The target is an N-acetyltransferase from Actinomycetes, possibly a single domain of it.

Target sequence: MIRLAAPADLSVLPDLERAAGEPFRAVGMAEIADDAPPSVEDLAAFQSAGRCWVFDDDGTIAAYVLAEEVDGFGHVEQVSLLPSHARRGVGRALIETVGEWAAARGFSGLTLTTFAEVPWNAPYYERLGFRVLAEDEQGPALREIRRAEIARGLDRWPRVAMVRFSRVFGAA

Starting minibinder sequence: SSKEDYKAMLEVVEKYDGIENLDIIIKALRDIVNGKIDEDEFFRILYKFSQEYPKDFKKLLELLRKELG

All structures and effects described here were computed, and none was measured in an experiment.

Trial 1 made the swaps F43W + R44K + Q51H in the binder's third helix. The starting design had no reliable placement on the target, so the old residues had no contacts to assign. The combination was predicted to be deleterious. The variant also lacked a dependable pose, which left the decline unexplained, and the start remained the working design.

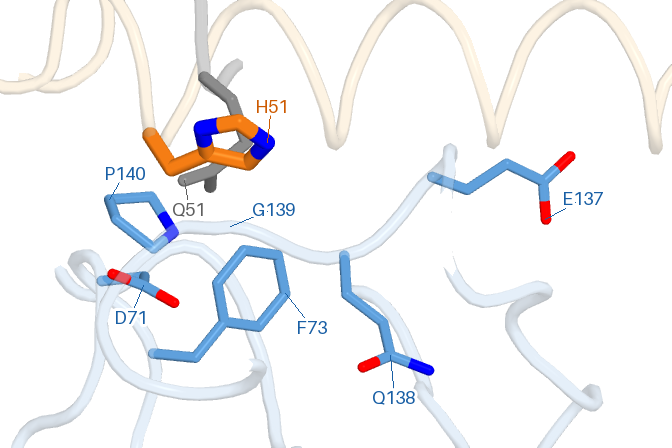
Q51H is shown with target Asp71, Phe73 and Glu137 to Pro140, with the old side chain in gray, the new one in orange and target residues in blue. Dashes in these pictures mark polar contacts in a single prediction; only those that persist from model to model count as bonds in the text.

Trial 2 tried Y6I + F43W + L46Y, in the first and third helices, again at positions without established contacts. This variant was a poorer predicted binder than the start and was dropped. Enlarging two side chains on the third helix while shrinking one on the first produced no defined interface.

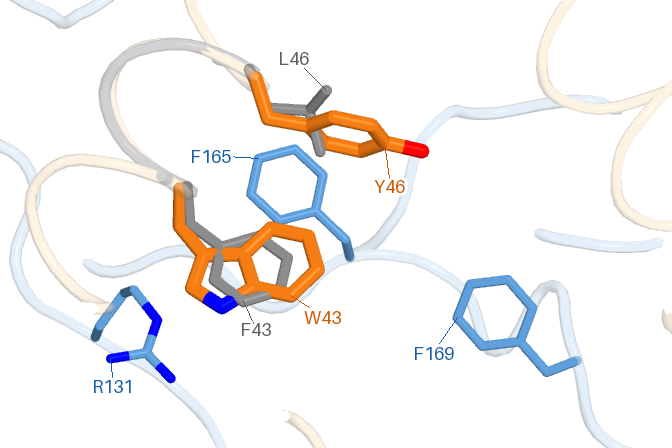
F43W and L46Y are shown with target Arg131, Phe165 and Phe169.

Trial 3 was the single swap D5Y, at a first-helix aspartate with no assignable partner. It was predicted to be beneficial and entered the working design. The binder now adopted a credible pose, with Tyr5 hydrogen-bonded to the backbone of target Val168 and lying against Val168, Phe169, Gly170 and Ala171. An aromatic ring probably suited this largely nonpolar stretch better than a short, charged side chain that is costly to bury.

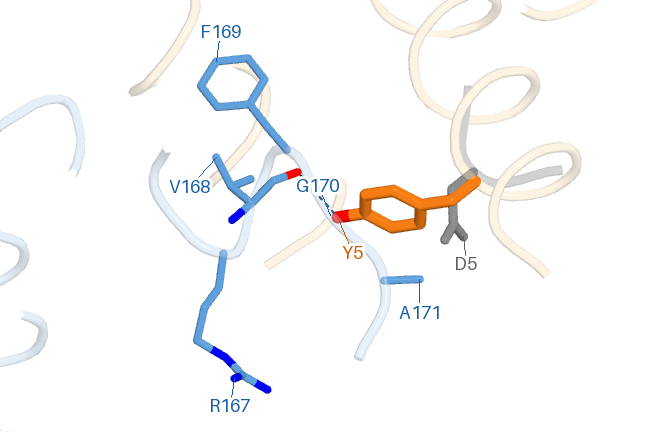
D5Y is shown with target residues Arg167 to Ala171.

Trial 4 combined S1M + V13P + R65K. Binder Ser1 and Val13 had no lasting contact with the target, while Arg65, in the fourth helix, rested on target Val168. The set was predicted to be strongly deleterious and was discarded. The pose became uncertain. Proline was the likeliest cause, since it cannot donate a backbone hydrogen bond and tends to break a helix, but it was not tested alone.

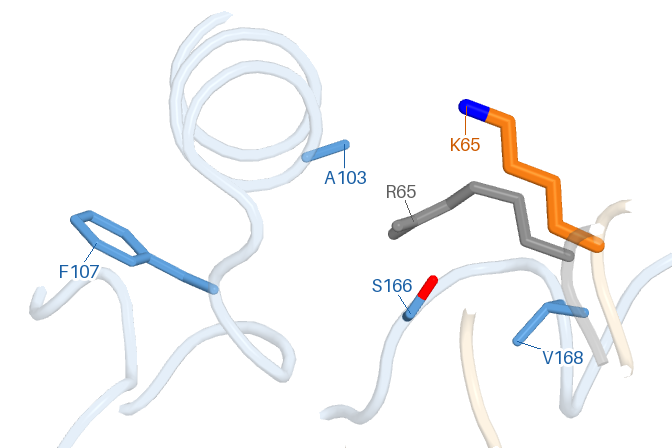
R65K is shown with target Ala103, Phe107, Ser166 and Val168.

In trial 5 the swaps were M9I + F43A + L64F. Binder Met9 had touched target Phe169, Phe43 had spanned Arg131, Phe165 and Phe169, and Leu64 had met Val168 and Phe169. The result was a poorer predicted binder and was not kept. Ile9 and Phe64 retained their partners, but Ala43 reached only Arg131. Binder Tyr47 lost target Phe165, and Tyr5 lost Gly170 while gaining backbone hydrogen bonds to Arg167 and Phe169. Binder Phe42 also came to touch Phe169. These gains may have been too little to offset the thinner cover over the two target phenylalanines.

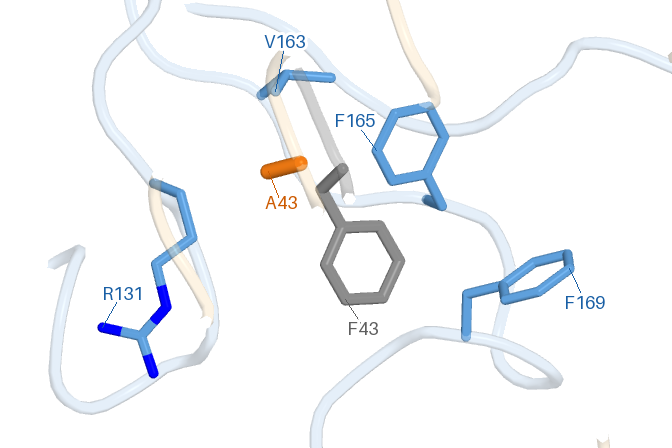
F43A is shown with target Arg131, Val163, Phe165 and Phe169.

Trial 6 introduced Y5L + F57W + L60F. Binder Tyr5 had bonded to the backbone of target Val168 and covered residues 168 to 171. In the fourth helix, Phe57 had touched target Ser108, Phe165 and Phe169, and Leu60 had touched Phe169. Together the swaps were predicted to be harmful, so the working design stood. No trustworthy pose remained. Leucine lacks tyrosine's ring and hydroxyl, and the two larger side chains may also have crowded the space around Phe169.

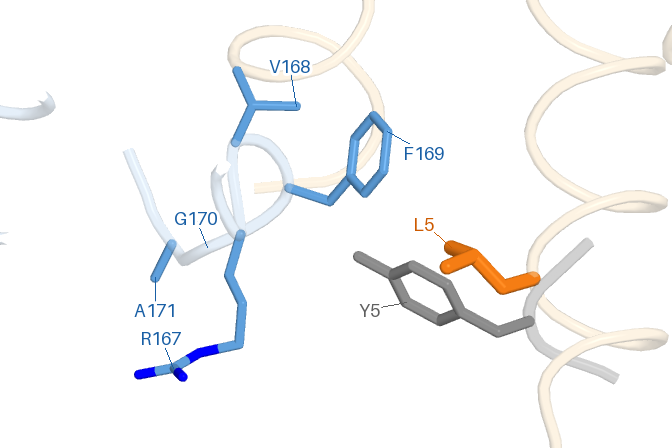
Y5L is shown with target residues Arg167 to Ala171.

Trial 7 paired Y47E + R65I. Binder Tyr47, in the third helix, had nestled among target Phe73, Leu133, Glu137, Gln138, Val163 and Phe165 and hydrogen-bonded to the backbone of Gly139. Arg65 had leaned on target Val168. The pair was predicted to be very harmful and was rejected. The variant could not be placed with confidence. Glutamate would bring a negative charge into a mostly nonpolar site beside target Glu137, a plausible cause, although the swap at position 65 could have contributed.

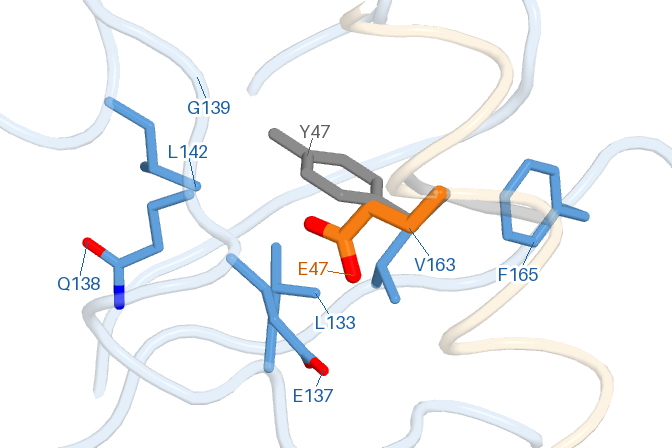
Y47E, with the variant laid onto the earlier design's pose, is shown with target Leu133, Glu137, Gln138, Gly139, Leu142, Val163 and Phe165.

Trial 8 changed one residue, L46H, where the binder's leucine had sat against target Phe165 and Phe169. This gave a much poorer predicted binder, and leucine stayed. The defined pose disappeared, and here the effect belonged to a single swap. Histidine's polar ring was probably a bad fit against two phenyl rings, which offer little to satisfy its nitrogens.

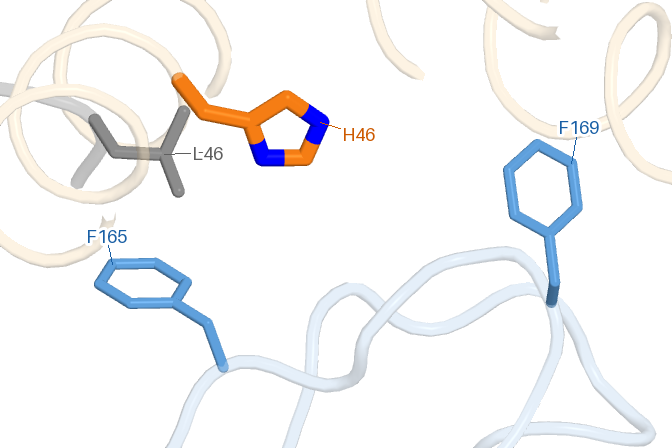
L46H is shown with target Phe165 and Phe169.

Trial 9 tested F43D + R65L, replacing the binder phenylalanine that touched target Arg131, Phe165 and Phe169 and the arginine that touched Val168. The predicted effect was strongly deleterious, and neither swap was retained. Again there was no reliable pose. Aspartate might in principle pair with Arg131, but it would put a charge beside the two target phenylalanines in place of a ring, which likely mattered more. The share due to Leu65 was unknown.

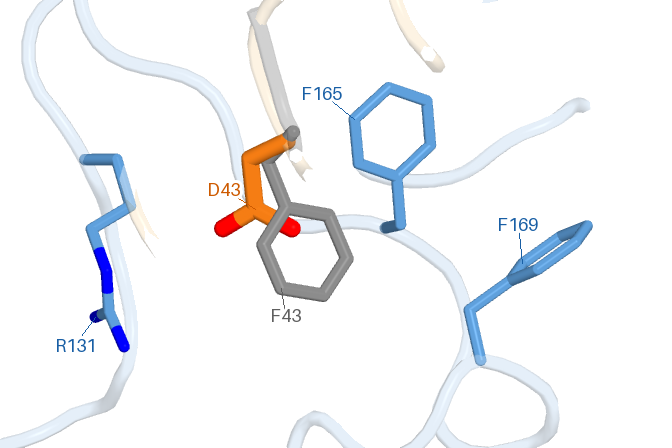
F43D is shown with target Arg131, Phe165 and Phe169.

Trial 10 brought together Y5F + F43L + L64F. Binder Tyr5 had bonded to target Val168 and lain along residues 168 to 171, Phe43 had contacted Arg131, Phe165 and Phe169, and Leu64 had contacted Val168 and Phe169. The variant was a far poorer predicted binder and was set aside. Its placement was uncertain, although every new side chain was hydrophobic. Phe64 had been compatible with a pose in trial 5, so the missing hydroxyl at position 5 and the missing ring at 43 were the more natural suspects.

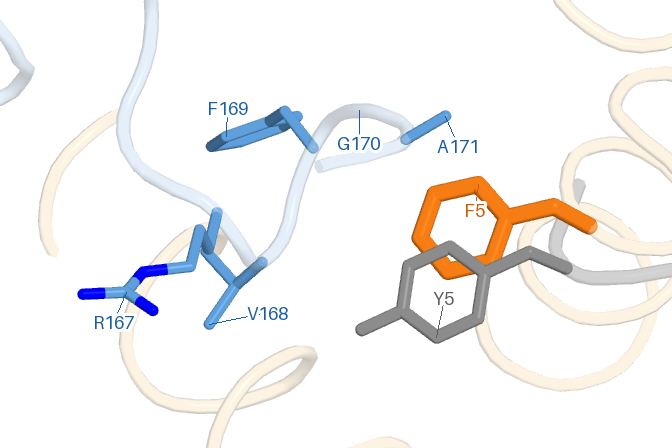
Y5F is shown with target residues Arg167 to Ala171.

Trial 11 made the swaps S1K + F57M + R65K. Binder Ser1 had made no steady contact, Phe57 had lain against target Ser108, Phe165 and Phe169, and Arg65 had touched Val168. The set was predicted to be highly beneficial, and all three joined Tyr5 in the working design. Lys1 stayed clear of the target, and Met57 kept the same three partners. Lys65 kept Val168 and added a hydrogen bond to the backbone of target Ala103, while binder Tyr47 lost touch with Val163. Flexible methionine may have fitted the aromatic patch more easily, and the new bond may have steadied the fourth helix, but neither was isolated. The result also suggested that R65K had not been the main problem in trial 4.

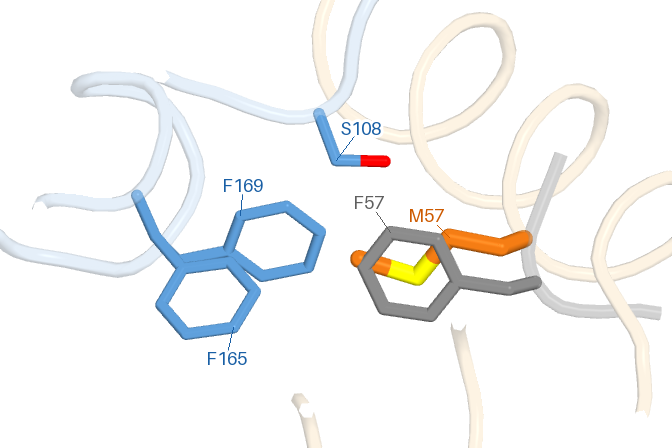
F57M is shown with target Ser108, Phe165 and Phe169.

Trial 12 applied R30K + F42Y, in the second and third helices, where neither old residue had a persistent target contact. The pair was predicted to be helpful and was carried into the working design. Lys30 remained off the interface, whereas Tyr42 formed a hydrogen bond to the backbone of target Phe169. Binder Tyr6 and Phe43 also picked up contacts with target Gly170. The added hydroxyl was the likelier source of the gain, since it supplied a polar partner without giving up the ring, though an indirect effect of Lys30 could not be excluded.

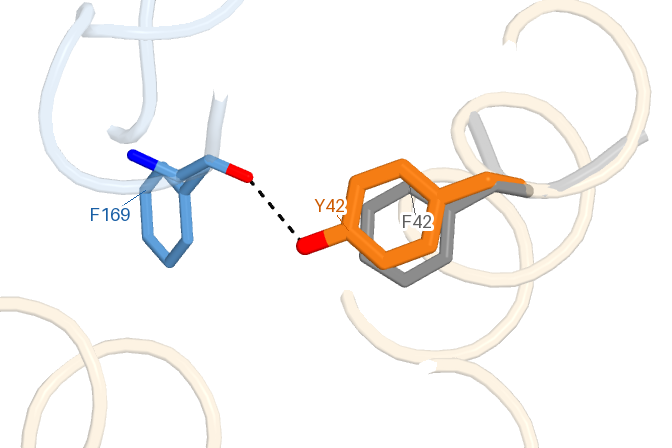
F42Y is shown with target Phe169.

Trial 13 removed two hydroxyls with Y6F + Y47F. Binder Tyr6 had touched target Gly170, and Tyr47 had contacted Phe73, Leu133, Glu137, Gln138 and Phe165 while bonding to the Gly139 backbone. The change was predicted to be deleterious, and both tyrosines stayed. Phe6 still met Gly170, although binder Phe43 no longer did. Phe47 kept most of the packing and added Val163, but lost Gln138 and the bond to Gly139. That bond offered the simplest explanation, suggesting that this site favored a ring with a polar tip.

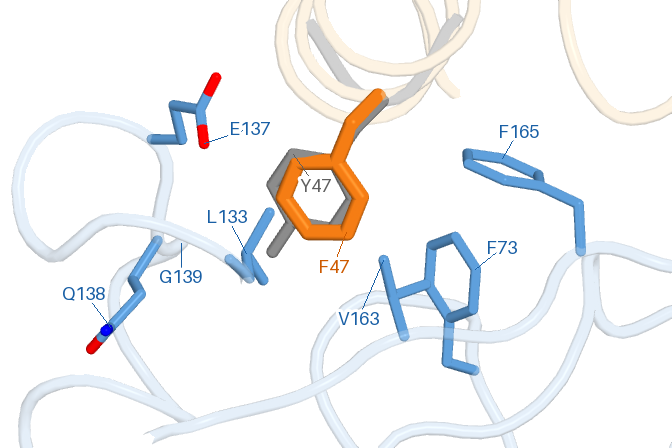
Y47F is shown with target Phe73, Leu133, Glu137, Gln138, Gly139, Val163 and Phe165.

Trial 14 was E39D, shortening a third-helix glutamate that formed a salt bridge with target Arg131. The swap was predicted to be neutral, and the working design kept Glu39. Aspartate made the same salt bridge, so the charge apparently mattered more than the exact reach.

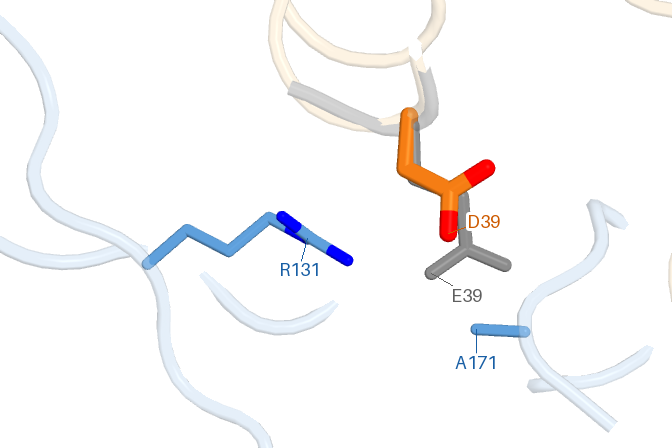
E39D is shown with target Arg131 and Ala171.

Trial 15 combined Y47L + S50K + L61V. Binder Tyr47 had occupied the site between target Phe73, Leu133, Glu137, Gln138 and Phe165 and bonded to Gly139. Ser50 had only grazed target Phe73, and Leu61 had touched Gly106 and Phe169. The outcome was a much poorer predicted binder, which was not adopted. Leu47 kept only Leu133, Glu137 and Phe165, while Val61 retained both partners. Lys50 bonded to the backbone of target Asp71 and touched Gly72, Phe73 and Ser108, and binder Gln51 gained a bond to the Glu137 backbone. However, the Glu39 salt bridge to target Arg131 vanished, as did the contacts of Phe43 with Gly170 and Arg44 with Glu137. Losing the tyrosine, perhaps with a shift of the third helix around the longer lysine, probably outweighed the new contacts.

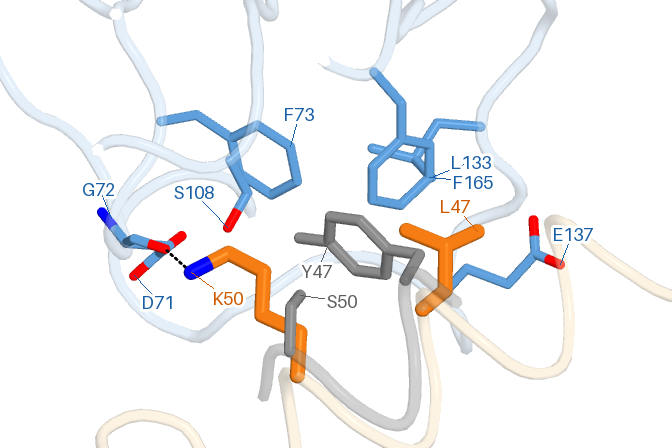
Y47L and S50K are shown with target Asp71, Gly72, Phe73, Ser108, Leu133, Glu137 and Phe165.

The best design overall came from trial 12 and carried S1K + D5Y + R30K + F42Y + F57M + R65K. It had a confidently modelled interface and was a far better predicted binder than the start.

Final sequence: KSKEYYKAMLEVVEKYDGIENLDIIIKALKDIVNGKIDEDEYFRILYKFSQEYPKDMKKLLELLKKELG

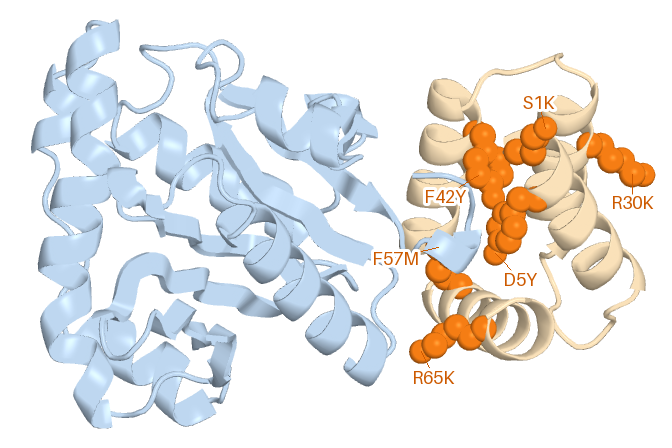
The whole final complex is shown with the target in pale blue, the binder in pale orange and the side chains that differ from the start as orange spheres.

Overall, the predictions favored a nonpolar cover over target Phe165, Val168 and Phe169, supplied by binder Met9, Phe43, Leu46, Met57, Leu60, Leu61 and Leu64. Around it they favored hydrogen bonds to the target backbone: Tyr5 to Val168, Tyr42 to Phe169, Tyr47 to Gly139 and Lys65 to Ala103. Binder Gln51 added another to Asp71. Charged side chains suited the rim, where binder Glu39 and Asp40 paired with target Arg131 and Arg44 paired with Glu137, and either acid served at position 39.

The predictions disfavored histidine at binder position 46, and every variant that replaced Tyr5, Phe43 or Tyr47 fared worse, even with another hydrophobic residue. They also argued against an acid at 43 or 47, proline within the first helix, and extra bulk at 57 and 60. Only the lessons from D5Y, L46H and E39D rested on single swaps, and the others were inferred from combinations.